Researcher: A tyrosine sits on a loop beside the strands of our target site, on the CRISPR-associated endoribonuclease Cas2 from a Thermoprotei archaeon.

The target is MSELKVIVVFDVPVECDWLRTEIRELLKDYGGIFLQYSVYELDLPEKILDRLLEKLEQKLKKCGGRIDVVKPCSRCLKKILVVDTTRL

The starting minibinder, our initial reference, is MSAEEYSKVYLILARFLARKGVVDPREITPVRAASLREVALELHRRYGVLRLVQIPLSDGYIYAAHVRLRDGRERDKSTFVSRRDIERAAQ

Here is the predicted structure of the unmutated complex.
């Protein structure tokens, strides 16, 4: 059980837009893959993921907001639906 | 998910966006939607939603929306919607 795949969804208050940039950069530093605005996929060893989650928690204390960390099964990942209305 | 459920999801998401100040609650009316695509198209037509993501979970869904407001500003909003919320939604 060396790596865990998770989806991270974050929503921070508009007055703390700078925090969204910090969260995005942190997720990228840990190899996060962009799925869509404020939604990232990560594939990390459990200990490394735990460290990332601690850092994310500390960032949320600066201004508030929420971060959802979801561990979907592989079938659920294939069922993530994205609708982009600019390409319809 | 059934067409009736997607129609309820539309209302749930419109009301959620209204609570976040993105949508005027007086503009919310029921629509018929049979798919996530139809939900997204109606939210786009009425409220400026540019992208809608549905992430399935065991007891519900996470929805993440990227919205362009009438003044051109853009917002990211996300919420969890339980299956019970969908079943209990009134139109």

How do they meet?

Modeller: All structures and binding outcomes here are computed, not measured. The binder's first strand pairs with target residues L81 to T85, its second helix covers that stretch, and its other strands reach the tyrosine, Y37.

Researcher: What does L52A do in the binder's first strand?

Modeller: The modelled interface is essentially unchanged. Leucine and alanine both hydrogen-bond to target V83 through the backbone, which needs no particular side chain.

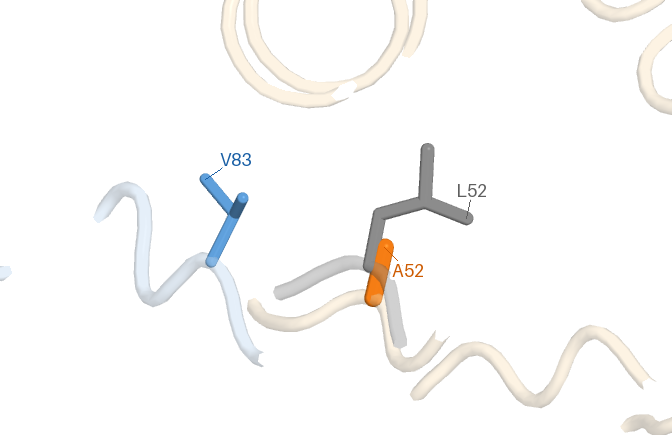
L52A beside target V83, with the old side chain gray, the new one orange and target residues blue. Each close-up shows one of several predicted models, with close polar atoms joined by dashes; the text goes by what most predictions agree on, which may be fewer bonds.

Researcher: And R37N+H66Y, in the second helix and second strand?

Modeller: This candidate stays level with the reference. Binder N37 settles against target V83, which arginine only grazed, while Y66 replaces one ring with another against target Y37.

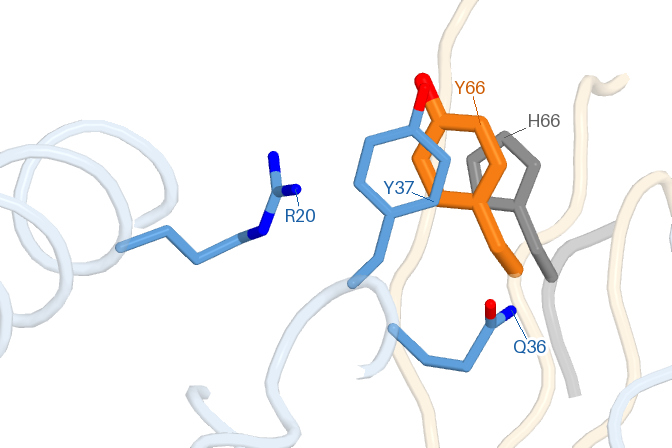
H66Y with target R20, Q36 and Y37.

Researcher: What about L36M in the second helix?

Modeller: The modelled interface holds steady. Leucine touches target L81 and V83; methionine keeps only L81, apparently at little cost.

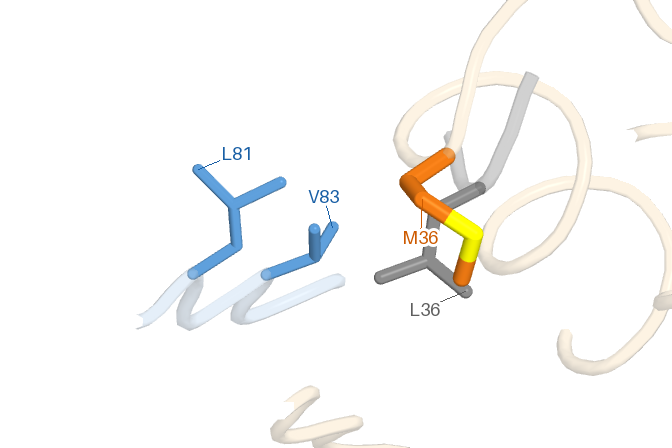
L36M with target L81 and V83.

Researcher: How does D76P fare in the third strand?

Modeller: The modelled interface deteriorates. Aspartate forms a salt bridge with target R20, lies against Y37 and hydrogen-bonds to S38. The proline candidate cannot be placed reliably, perhaps because it removes the charge and a strand's backbone NH.

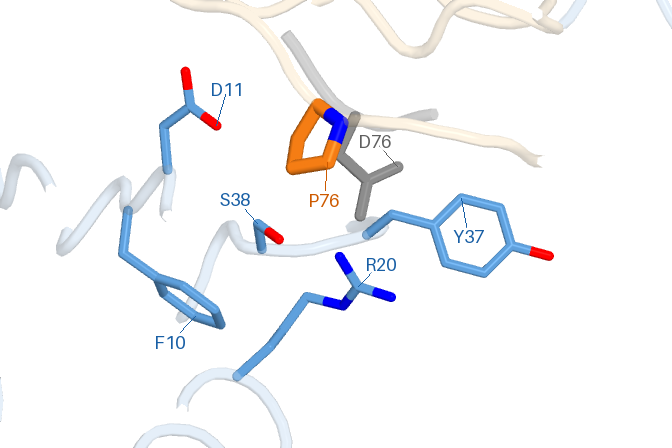
D76P with target D11, R20, Y37 and S38.

Researcher: What follows from R51Y in the first strand?

Modeller: There is no appreciable change. Tyrosine keeps arginine's contacts with target Q36 and D84 and trades V82 for Y37. Binder D76 packs closer to target R20, but binder A64 loses its backbone hydrogen bond to target Q36.

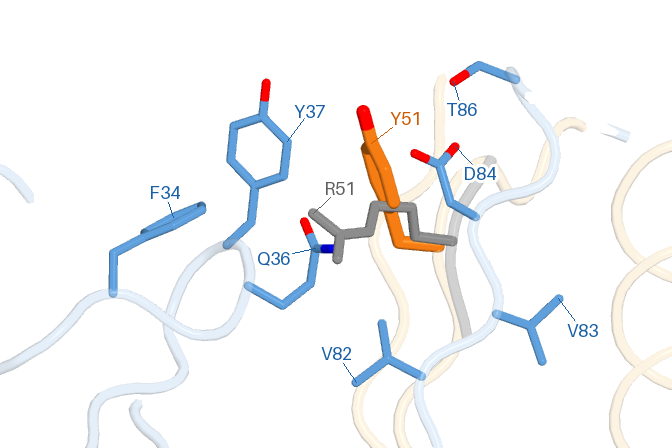
R51Y with target Q36, Y37, V82 and D84.

Researcher: And R37W+P56V, in the second helix and first strand?

Modeller: Together they make the modelled interface deteriorate. Binder R37 has little contact to lose, whereas P56 nestles against target C76, K79 and I80. No dependable pose emerges, and neither mutation can be singled out.

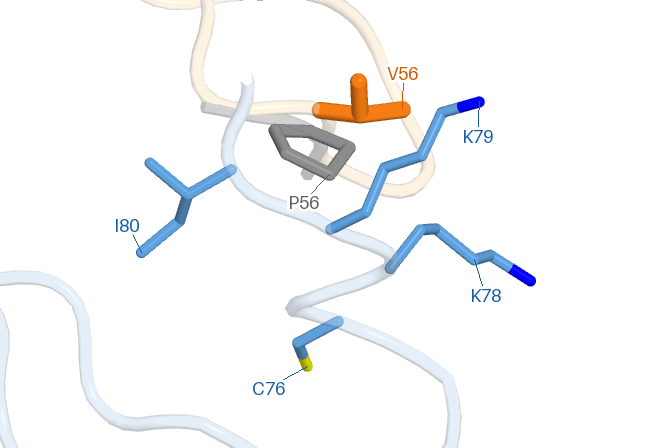
P56V with target C76, K79 and I80.

Researcher: Does L41I in the second helix matter?

Modeller: It leaves the modelled interface much as it is. Both hydrophobic isomers rest against target L88, so the starting design remains the reference.

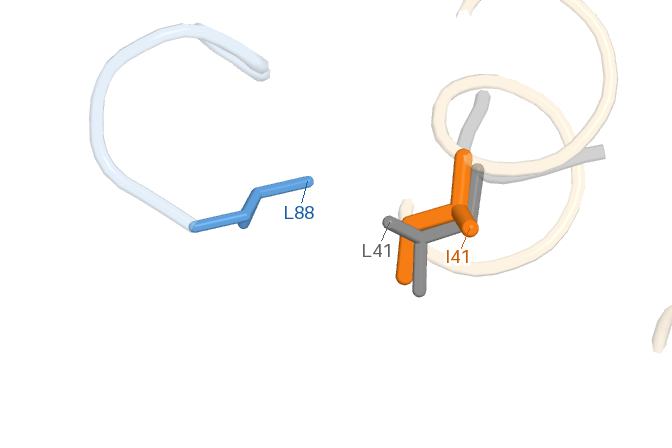
L41I beside target L88.

Researcher: What about V53I in the first strand?

Modeller: The modelled interface improves, and this becomes the reference. Isoleucine retains valine's contacts with target Q36 and V82 and also reaches V39 and I80. The extra carbon probably fills hydrophobic space while preserving the branched shape that suits a strand.

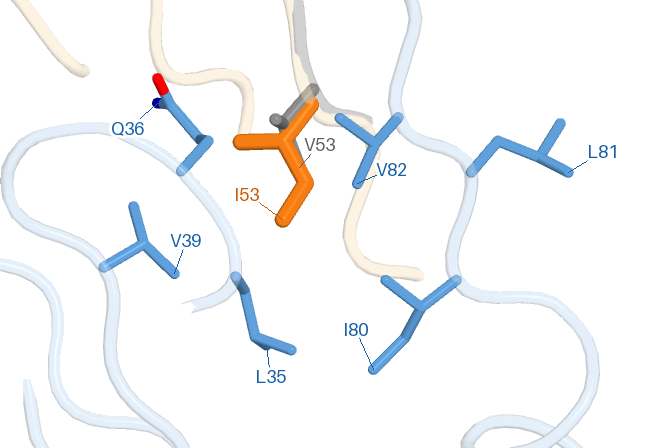
V53I with target Q36, V39, I80 and V82.

Researcher: How does D76S compare?

Modeller: With serine, the modelled interface deteriorates. The reference's aspartate lies against target Y37 and hydrogen-bonds to S38. Serine merely brushes them, presumably being too short to take over.

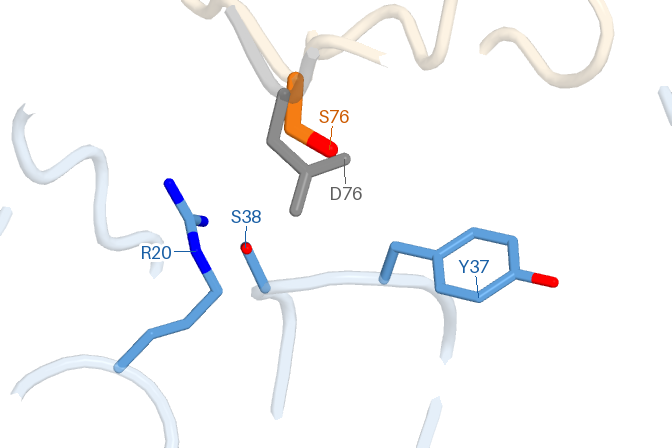
D76S with target R20, Y37 and S38.

Researcher: And S78Y, further along the third strand?

Modeller: The modelled interface improves greatly, so Y78 joins I53 in the reference. Serine offers a backbone hydrogen bond to target D11. Tyrosine instead spreads over target V9, F10, D11 and D68, and hydrogen-bonds to D68. A broad ring with a polar tip seems well matched to this partly hydrophobic, partly charged surface.

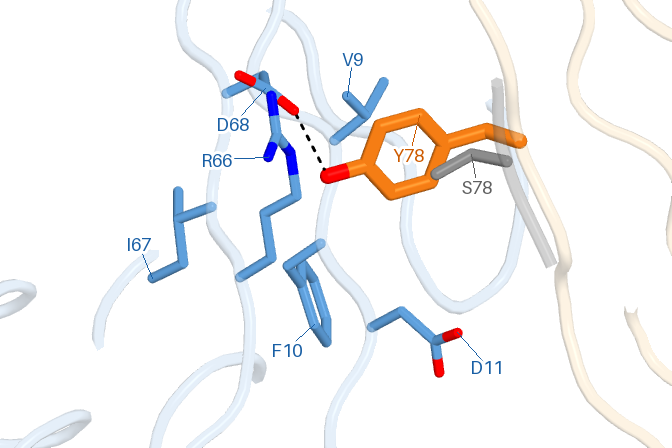
S78Y with target V9, F10, D11 and D68.

Researcher: What happens with R51S+L52W in the first strand?

Modeller: The pair improves the modelled interface, and both mutations carry forward. Serine keeps a hydrogen bond to target Q36 but gives up arginine's salt bridge to D84 and contacts with L35 and V82. Tryptophan simply maintains the backbone pairing with target V83. Elsewhere, binder I53 regains target I80 and binder D76 bridges to target R20, though other contacts go. The local changes do not explain the gain, and neither mutation can take sole credit.

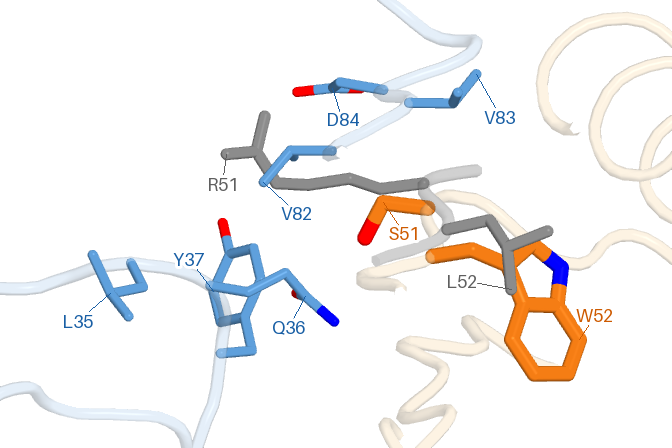
R51S+L52W with target L35, Q36, V82, V83 and D84.

Researcher: And D76G+Y78K, both in the third strand?

Modeller: The modelled interface is about the same, and the reference stays. Glycine loses aspartate's bonds to target R20 and S38. Lysine covers less than tyrosine and approaches the like charge of target R66, but keeps V9 and forms a salt bridge with D68. Binder E74 also engages target Y37, and binder R75 bridges to target D11. These gains may offset the losses.

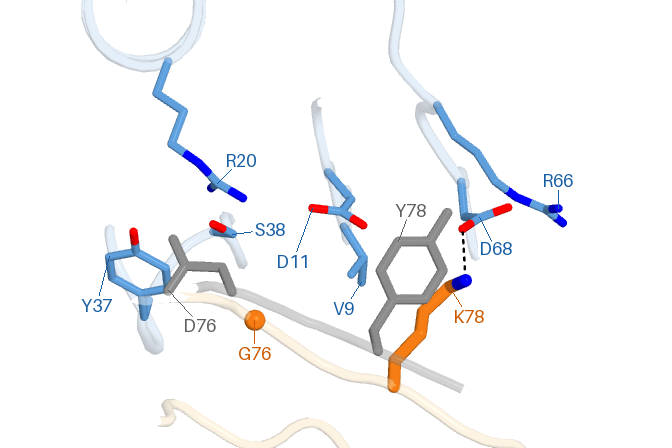
D76G+Y78K with target V9, R20, S38, R66 and D68.

Researcher: What does W52H+I53A do in the first strand?

Modeller: The modelled interface deteriorates sharply. Histidine preserves the backbone pairing with target V83 and adds packing there. Alanine hardly reaches the target, where isoleucine contacts L35, Q36, V39, I80 and V82. That emptied space is the likelier cause, although the mutations come together.

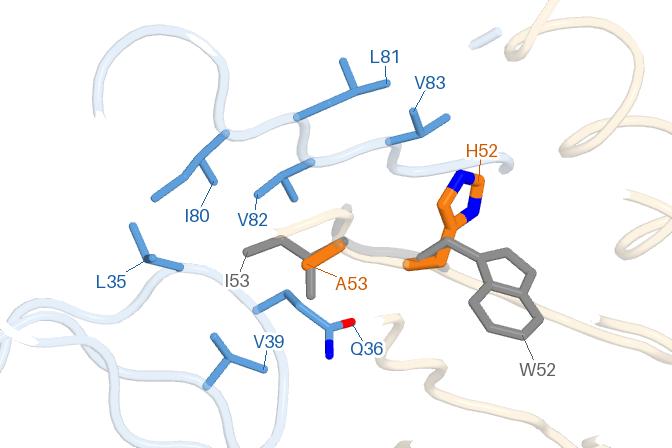
W52H+I53A with target L35, Q36, V39, I80, V82 and V83.

Researcher: How about W52F+L57M, in the same strand?

Modeller: This candidate's modelled interface deteriorates. Phenylalanine still pairs with target V83, and methionine, like leucine, touches target V70 and P72. Binder L36, S51 and Q54 lose some packing, while binder V49 regains a hydrogen bond. The mutated residues' own contacts give no explanation.

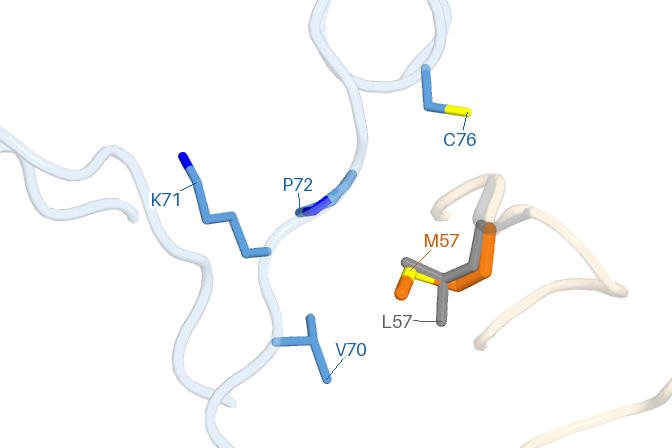
L57M with target V70, P72 and C76.

Researcher: And D76E+K77Q in the third strand?

Modeller: Here the modelled interface deteriorates. Glutamate keeps aspartate's partners and adds a salt bridge to target R24, but neutral glutamine loses lysine's bridge to target D11. That loss may matter, or the longer acid may shift the fit, since binder I53 and A64 also lose contacts.

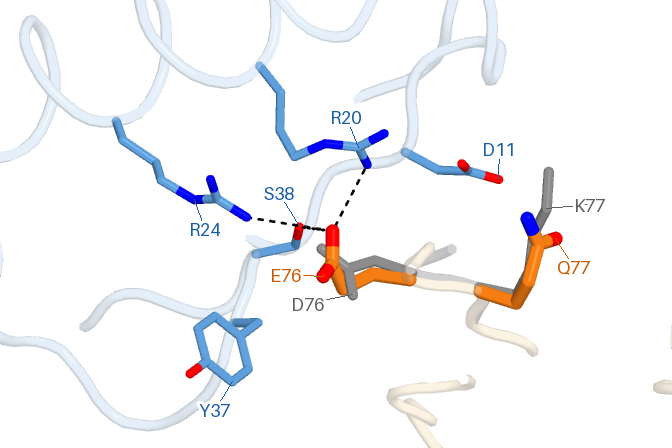
D76E+K77Q with target D11, R20, R24, Y37 and S38.

Researcher: What does D76W do?

Modeller: It brings a severe deterioration in the modelled interface, with no trustworthy pose. A bulky, neutral ring cannot reproduce aspartate's salt bridge to target R20 and may crowd the Y37 and S38 loop.

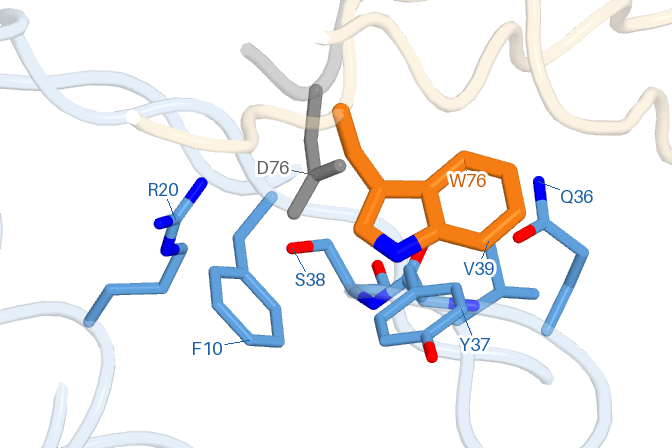
D76W laid onto the reference pose, with target R20, Y37 and S38.

Researcher: And I55L in the first strand?

Modeller: The modelled interface deteriorates dramatically. Leucine retains isoleucine's contacts with target I7 and I80 and even adds P72, so contacts alone do not account for it. Isoleucine's branching next to the backbone may suit this strand better.

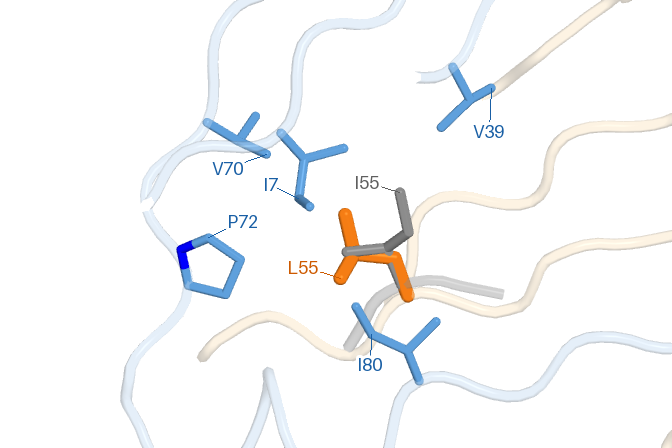
I55L with target I7, P72 and I80.

Researcher: Which design comes out best overall?

Modeller: The one carrying R51S+L52W+V53I+S78Y, whose modelled interface is confidently predicted and greatly improved over the start.

Its sequence is MSAEEYSKVYLILARFLARKGVVDPREITPVRAASLREVALELHRRYGVLSWIQIPLSDGYIYAAHVRLRDGRERDKYTFVSRRDIERAAQ

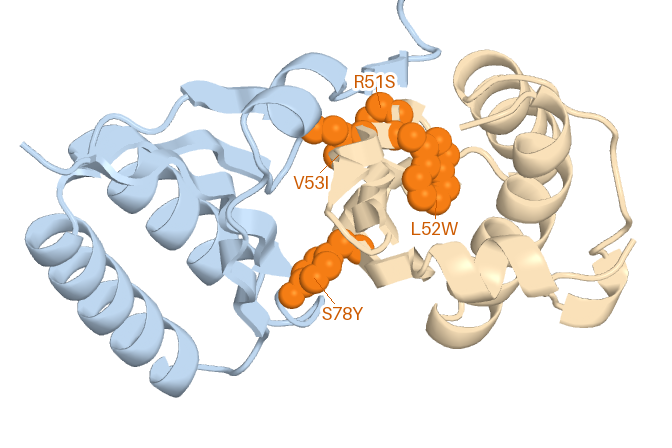
The final complex, with the target pale blue, the binder pale orange and side chains that differ from the start as orange spheres.

Researcher: What does this target want from a binder?

Modeller: The predictions favor a strand whose backbone pairs with target L81, V83 and T85, with isoleucines at binder positions 53 and 55 against the hydrophobic surface around target I80. They favor tyrosine at binder 78, spanning target V9 to D68, and aspartate at binder 76, facing target R20 and S38. The best design also keeps binder K77 opposite target D11, P56 and L57 for packing, and the jointly introduced S51 and W52. Binder positions 36 and 41 tolerate the similar hydrophobic residues tried.

They argue against leucine at binder 55, probably alanine at 53, and proline, serine or tryptophan at 76, where losing aspartate is tolerated only as glycine alongside Y78K.